# Nanobody design against a CULT domain-containing protein

A binder at this site faces a surface where greasy and charged side chains are interspersed, many of them on loops. Covering nonpolar groups is generally favorable, but covering a charge strips away its water, a cost that a polar partner has to repay. The target is a CULT domain-containing protein from Desulfatirhabdium butyrativorans, possibly a single domain of it, and the binder is a 114-residue nanobody (VHH). All structures and effects on binding described here come from computation, not experiment.

Target sequence: MSMVSAADATALRLKGKPERFSDALLDPGIGVRRKRETASRKEPIRCVACREPVTEERYRIVVQDSHVHVFTNPYGIVFEIGCFELAPGCRLVGLHSDEFTWFAGFSWQIAVCCGCEGHLGWRFTSDIRVFWALVLDRLT

Starting nanobody: QVQLVESGGGLVQAEGSLRLSCLVSGDIFRYAFVGWYRQAPGKQREFVARITDSGSTSYADSVRGRFTISKDNSKKTLYLQMGSLQPEDTAVYYCRLLSYRAYWGQGTQVTVSS

Predicted complex (target, then binder):
């Protein structure tokens, strides 16, 4: 049972200056290029812990010039996230917050796996846009 | 492809009622915020109402108490029930799905005669 408790939600708050990596910087020998090559189909992307389908390759998007971003939260936890237009296998927890948001103009909510409730990432919302940032090492 | 198709507009007398519908193709509907905007001739497009994926609603001050937004996820349909209509409600009404990209319907004309 890999659940993010309400007490653990504070540790998942956003903070820190974004470190940006283009797909090219992460490319040679890293699976990101392989995933792009297979994105022509409705191929599922699953929770690493419980195998619940979370999103699909076709939902990958580029936000602020990259699909992949690396951020550090206030507790020193480093997250490598991918950006997605839709994440049907996620459930949102908690209230919206804009504190220390990684994406200017967006508020965030914590997103957990529908299958096991393990932390998967965040949904970011502005007045005109919504997207999901999912922690890549928690997906397969 | 996400497509939004509005219907239900028309001509109505002042103090009348009208119900707008917006059919949305694709599963994205259940997980997005969806809303209504309107544009009167010579004016900028303005917010009317929005409903979130959890069902929370927001309204522009000019319509609060008179309009009701709702949705049916199984039918992938967004609704706007408009009551106590006044001539200043005359506009083209647009359905919008809030995603990373902007998704708009074609618009439906509502005309309120005095």
């Amino acid at each position: 049972m890999s659940m993010v408790s309400a007490a653990d939600a504070t540790a998942l708050r956003l903070k820190g200056k974004p470190e940006r990596f283009s797909d090219a910087l992460l490319d040679p020998g890293i699976g990101v290029r392989r995933k792009r090559e297979t994105a022509s189909r409705k191929e599922p992307i699953r929770c690493v812990a419980c195998r619940e389908p979370v999103t699909e390759e076709r939902y990958r998007i580029v936000v602020q010039d990259s699909h992949v971003h690396v951020f550090t939260n206030p507790y020193g936890i480093v997250f490598e996230i991918g950006c997605f237009e839709l994440a049907p296998g996620c459930r949102l927890v908690g209230l919206h917050s804009d504190e220390f948001t990684w994406f200017a103009g967006f508020s965030w909510q914590i997103a957990v796996c529908c299958g096991c409730e393990g932390h998967l990432g965040w949904r970011f919302t502005s007045d005109i846009r919504v997207f999901w940032a999912l922690v890549l090492d928690r997906l397969t | 492809q996400v497509q939004l198709v509005e219907s239900g507009g028309g001509l109505v007398q002042a103090e009348g009622s009208l119900r707008l519908s917006c059919l949305v193709s694709g599963d994205i509907f259940r997980y997005a915020f969806v809303g209504w905007y309107r544009q009167a001739p010579g004016k900028q497009r303005e917010f009317v109402a929005r409903i979130t994926d959890s069902g929370s609603t927001s309204y522009a001050d000019s319509v609060r108490g008179r309009f009701t937004i709702s949705k049916d996820n199984s039918k992938k349909t967004l609704y706007l029930q408009m009551g106590s209509l006044q001539p200043e409600d005359t506009a083209v009404y647009y359905c919008r799905l809030l995603s990373y990209r902007a998704y708009w319907g074609q618009g439906t004309q509502v005309t309120v005669s005095s």

Residues are numbered sequentially along each chain, not by an antibody scheme. Each mutant is made from, and compared with, the best design so far, called the baseline. The first baseline is the starting nanobody, whose placement on the target is uncertain.

Mutant 1. The swap S99A removes a hydroxyl from CDR3, at a serine that cannot yet be assigned any target partner. The mutant ranks lower and is set aside. Its placement is also uncertain, so there are no contacts to explain the drop.

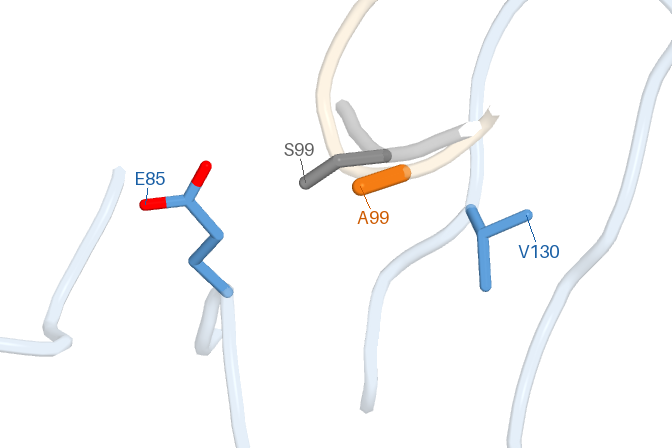
The S99A swap near target E85 and V130, with the old side chain in gray, the new one in orange and target residues in blue. Here and below, any dashes link polar atoms that lie close in one sampled model; the text goes by what most predictions agree on, which may be fewer bonds.

Mutant 2. In CDR1, I28M replaces a branched isoleucine, likewise without defined partners, with the longer, unbranched methionine. This design ranks higher and becomes the baseline. The nanobody now takes up a well-defined position, with M28 lying against Y59, on a target helix, and E85, on a target loop. A flexible side chain may settle along this uneven surface more easily than one that branches next to the backbone.

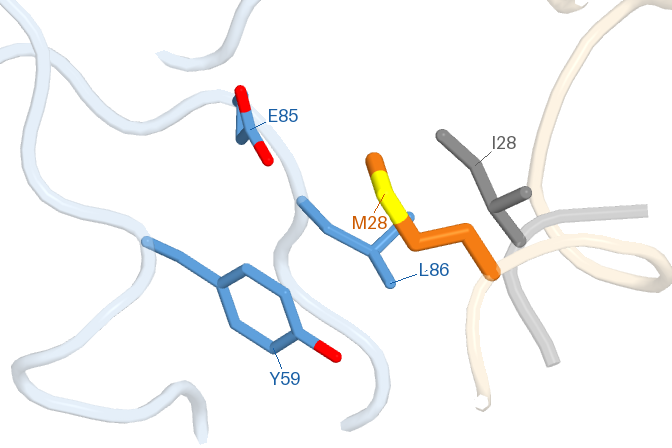
The I28M swap with target Y59, E85 and L86.

Mutant 3. Binder D27, in CDR1, forms a salt bridge with target R58, and D27Y trades its charge for an aromatic ring. The ranking is about level, and D27 stays. The tyrosine only grazes target E85 and L86. Nearby, binder M28 leaves target Y59 and E85 for P88, while binder R96 gains contact with target I128 and binder F33 loses target T125. The salt bridge appears dispensable here, either because it contributes little or because the rearrangement makes up for it.

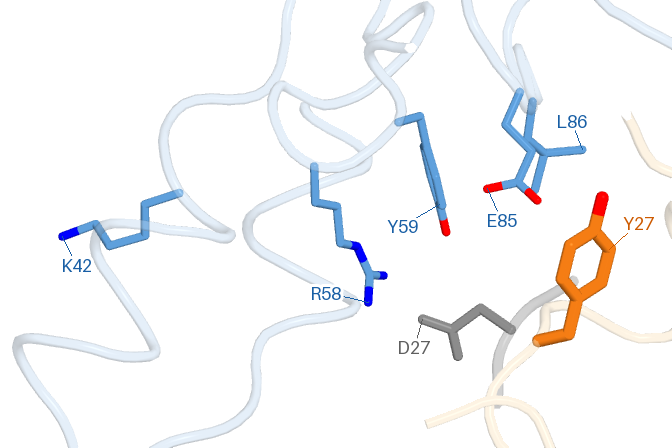
The D27Y swap with target K42, R58, Y59, E85 and L86.

Mutant 4. Y31V puts a small, branched side chain in place of a CDR1 tyrosine that rests on target L86 and P88. It ranks lower, so the tyrosine is retained. With valine, the complex no longer has a dependable arrangement. A flat ring is a good cover for leucine and proline, and valine probably lacks the reach to do the same job.

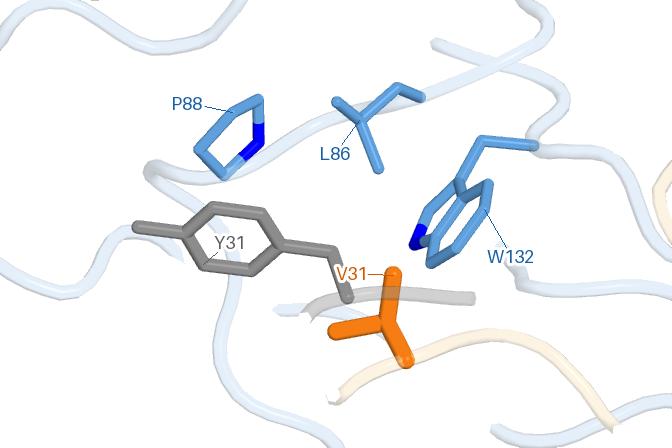
The Y31V swap with target L86, P88 and W132.

Mutant 5. D53R reverses the charge of a CDR2 aspartate that pairs with R123 on a target strand. The mutant ranks far lower and is dropped. It cannot be placed on the target with any certainty. The likely cause is that an attraction has become a repulsion, with a bulky positive group now facing the target's arginine.

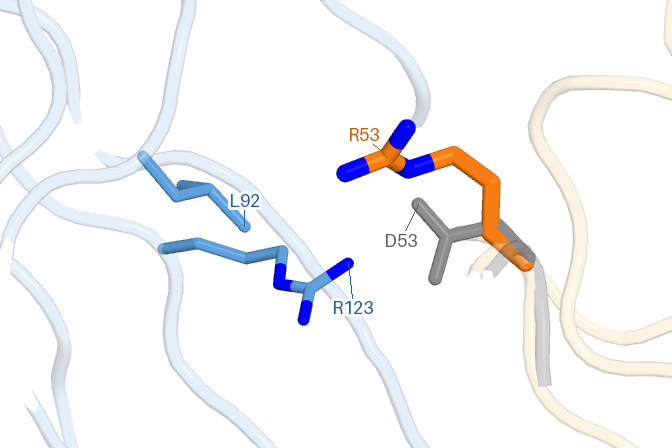
The D53R swap, laid onto the earlier design's pose, with target L92 and R123.

Mutant 6. The CDR3 leucine at 98 touches target I128, and L98I moves its branch one carbon closer to the backbone. The result ranks higher, and I98 joins M28 in the baseline. Isoleucine touches the same I128, and binder M28 loses its contact with target Y59, so the contacts do not account for the gain. One possibility is that isoleucine, which favors an extended backbone, helps hold this stretch of CDR3 in a suitable shape.

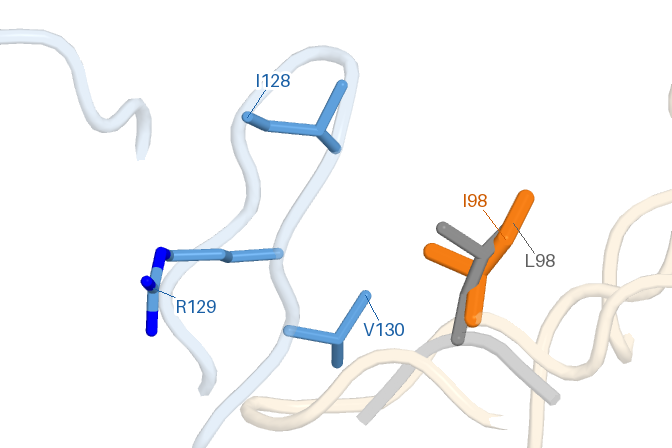
The L98I swap with target I128, R129 and V130.

Mutant 7. M28Y brings a ring and a hydroxyl to the CDR1 position where methionine now lies against target E85. This mutant ranks far lower, and methionine remains. Yet the tyrosine reaches target Y59, E85 and L86 and hydrogen-bonds to E85, and the backbone of binder R101 also gains a hydrogen bond to that glutamate. These contacts do not explain the loss. The rigid ring may carry a cost in fit or in displaced water that outweighs them.

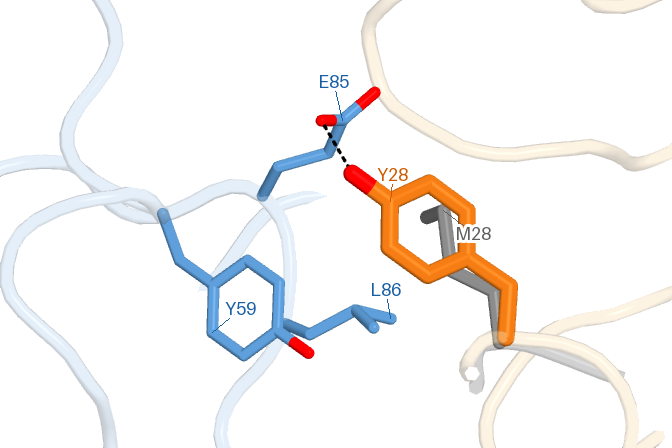
The M28Y swap with target Y59, E85 and L86.

Mutant 8. M28L replaces the same methionine, next to target E85, with a branched hydrophobic residue of similar size. Leucine ranks lower and is not carried forward. It meets target Y59 and L86 but gives up E85. Since isoleucine, tyrosine and leucine all trail methionine, a slender, flexible chain seems to matter more here than hydrophobicity alone.

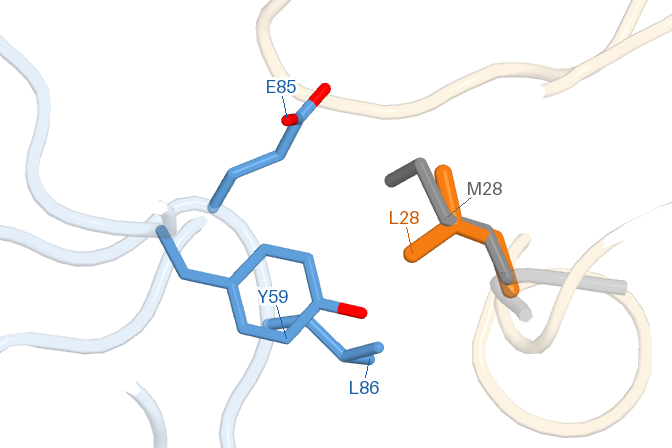
The M28L swap with target Y59, E85 and L86.

Mutant 9. S99N lengthens a CDR3 residue while keeping it polar. In the current baseline, the serine sits against target E85 and hydrogen-bonds to it, while its backbone bonds to the backbone of target V130. The swap ranks far lower and is discarded. No reliable binding arrangement emerges. Asparagine can also donate hydrogen bonds, but its larger amide probably cannot reach E85 from the same angle without disturbing the backbone pairing. Serine's particular geometry would also explain why alanine, which has no hydroxyl, falls short.

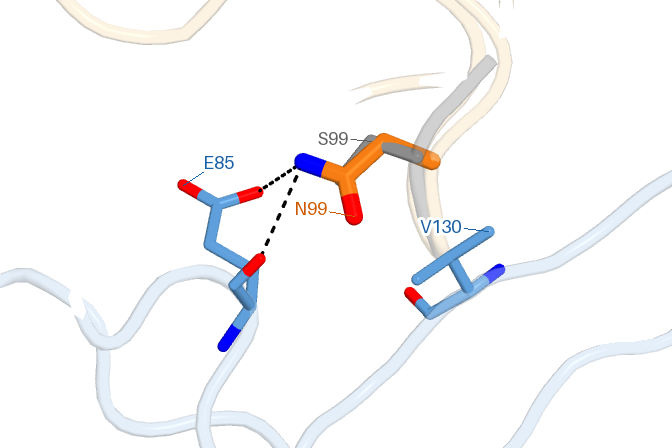
The S99N swap with target E85 and V130.

Mutant 10. A32L enlarges a CDR1 alanine that has no persistent contact with the target. The design ranks far higher, and the baseline now carries M28, L32 and I98. The leucine reaches target L86, V130 and W132, a nonpolar patch where a loop meets strand residues. In CDR2, binder R50 also comes against target D127 and forms a salt bridge with it. Leucine probably fills space that alanine leaves empty, burying greasy surface and seating the neighboring loop more closely.

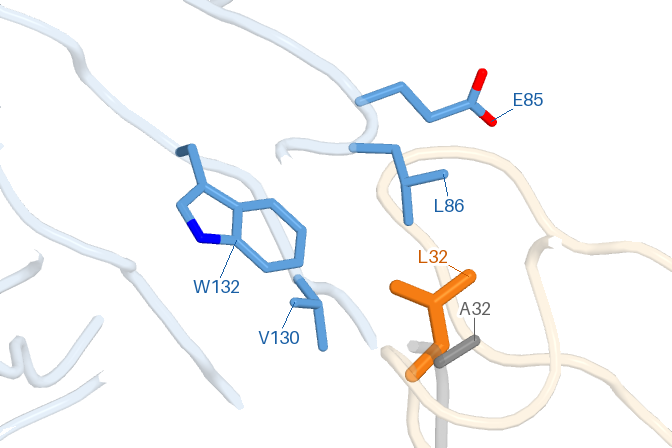
The A32L swap with target E85, L86, V130 and W132.

Mutant 11. Y100M exchanges a CDR3 aromatic for a flexible chain. The tyrosine lies among target I61, V63, R129 and F131, hydrogen-bonds to R129 and pairs its backbone with that of V130. The methionine version ranks lower, leaving the baseline unchanged. M100 keeps those neighbors and the backbone pairing, adds contact with target F106 and V130, and bonds to R129 through a backbone group. Binder R101 gains contact with target E85, but binder S99 loses its backbone bond to target V130. A broad, rigid ring may fill this hydrophobic spot better and keep the adjacent backbone aligned.

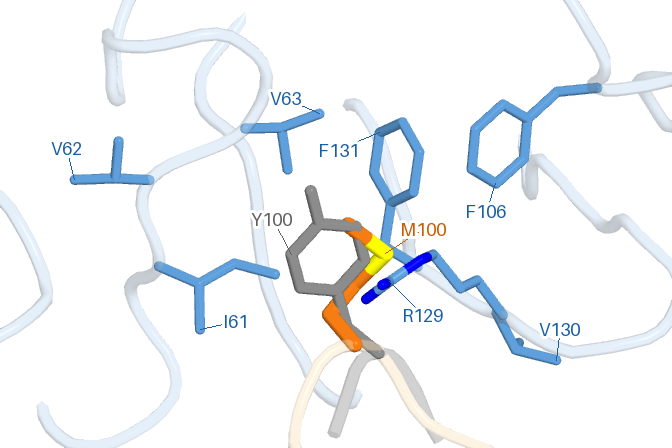
The Y100M swap with target I61, V62, V63, F106, R129, V130 and F131.

Mutant 12. I98L restores the original CDR3 leucine, now with L32 present, at a point where isoleucine touches target I128 and R129. The reversion ranks far lower, so I98 is kept. Leucine retains only I128. Binder S99 loses its packing against target E85 and its backbone bond to V130, and the salt bridge from binder R50 to target D127 disappears. These wider losses support the idea that isoleucine helps position CDR3 and, through it, other parts of the interface.

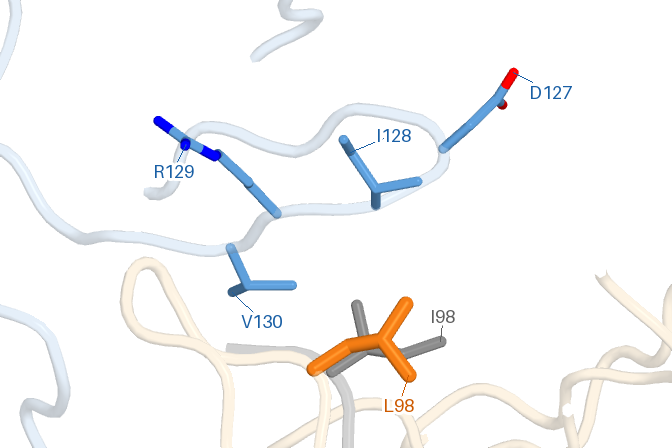
The I98L swap with target D127, I128, R129 and V130.

Mutant 13. R101K substitutes one positive residue for another in CDR3, where the arginine forms a salt bridge with target E85. The two designs rank about the same, and the baseline keeps arginine. Lysine preserves the salt bridge and also lies against the glutamate. Either cation seems able to serve, which suggests that the shape of the charged tip matters little here.

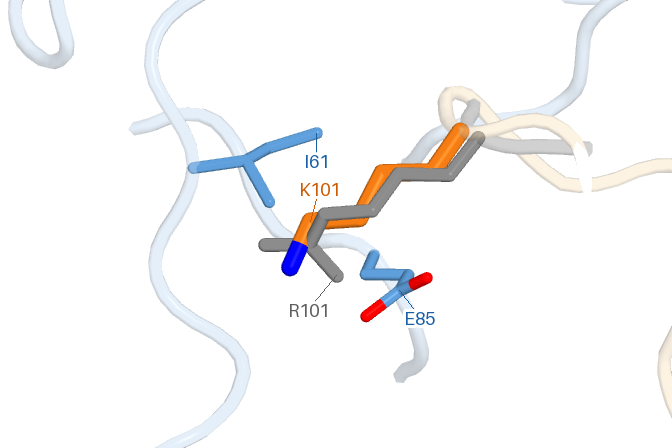
The R101K swap with target I61 and E85.

Mutant 14. R50D makes a CDR2 position short and acidic. The arginine rests against target D127, forming a salt bridge to its side chain and a hydrogen bond to its backbone. With aspartate the design ranks far lower, and the swap is not adopted. The nanobody's position becomes uncertain. Aspartate cannot donate the hydrogen bond and would present a like charge to D127, which plausibly accounts for the result.

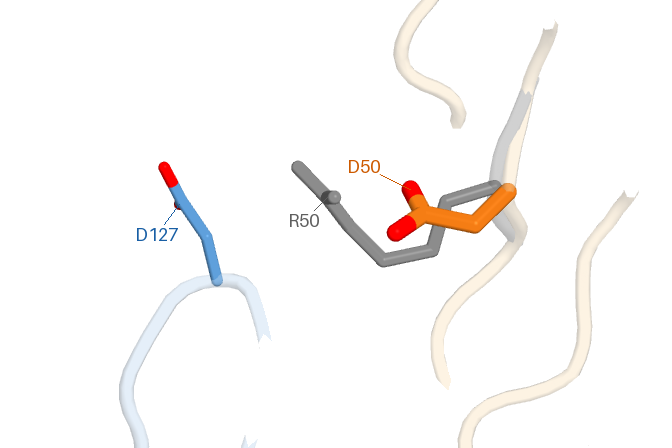
The R50D swap, laid onto the earlier design's pose, with target D127.

Mutant 15. At the base of CDR3, R96Y replaces an arginine that touches target I128 and hydrogen-bonds to its backbone. This one ranks far lower, and arginine stays. The tyrosine makes no lasting contact with the target, and binder R50 loses both its packing and its salt bridge with target D127. R96 and R50 appear to grip this target loop together, so that releasing one loosens the other.

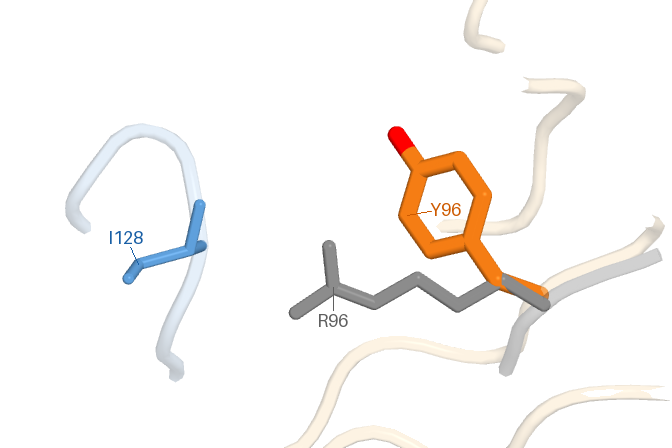
The R96Y swap with target I128.

Mutant 16. S99F introduces a large nonpolar ring at the CDR3 serine that bonds to target E85 and to the backbone of V130. Phenylalanine ranks far lower and is left out. The complex again lacks a trustworthy arrangement. The ring offers the glutamate no hydrogen bond and probably crowds the paired backbones. Together with the alanine and asparagine mutants, this points to a position that needs both small size and a hydroxyl.

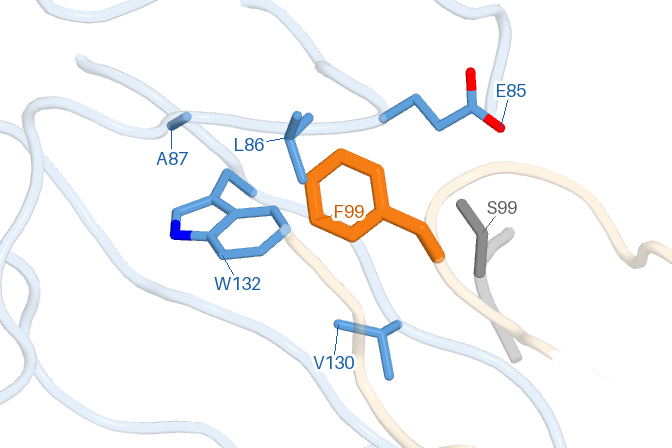
The S99F swap, laid onto the earlier design's pose, with target E85, L86, A87, V130 and W132.

The best design overall is mutant 10, which combines I28M, A32L and L98I. It ranks far higher than the starting nanobody, and its interface is predicted with confidence.

Final nanobody: QVQLVESGGGLVQAEGSLRLSCLVSGDMFRYLFVGWYRQAPGKQREFVARITDSGSTSYADSVRGRFTISKDNSKKTLYLQMGSLQPEDTAVYYCRLISYRAYWGQGTQVTVSS

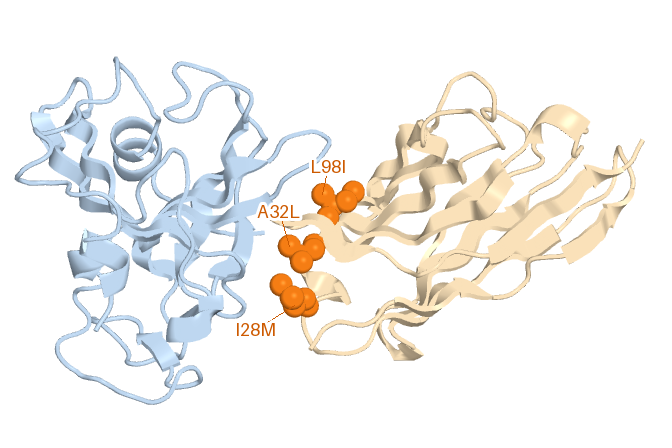
The whole final complex, with the target in pale blue, the binder in pale orange and the side chains that differ from the start as orange spheres.

The predictions favor a binder that lays CDR3 along target residues I128 to F131. This calls for isoleucine at binder position 98, a small serine at 99 to bond with target E85, and tyrosine at 100 to cover the hydrophobic residues around target F131. In CDR1, they favor leucine at 32 against target L86, V130 and W132, a ring at 31 over target L86 and P88, and flexible methionine at 28. Binder F33 touches target T125 and V130, and binder Y103 bonds to target E85, but neither is varied here.

Among the charged positions, the favored binder has R50 and R96 holding the target loop at D127 and I128, and D53 facing target R123. There is more freedom at binder position 101, where lysine does about as well as arginine, and at 27, where tyrosine can replace the salt-bridging aspartate. The swaps to avoid, by these predictions, are charge reversals at 50 or 53, tyrosine at 96, leucine at 98, loss of the ring at 31 or 100, branched or aromatic residues at 28, and anything that enlarges S99 or removes its hydroxyl. As the tyrosine at 28 shows, touching more of the target does not by itself improve predicted binding.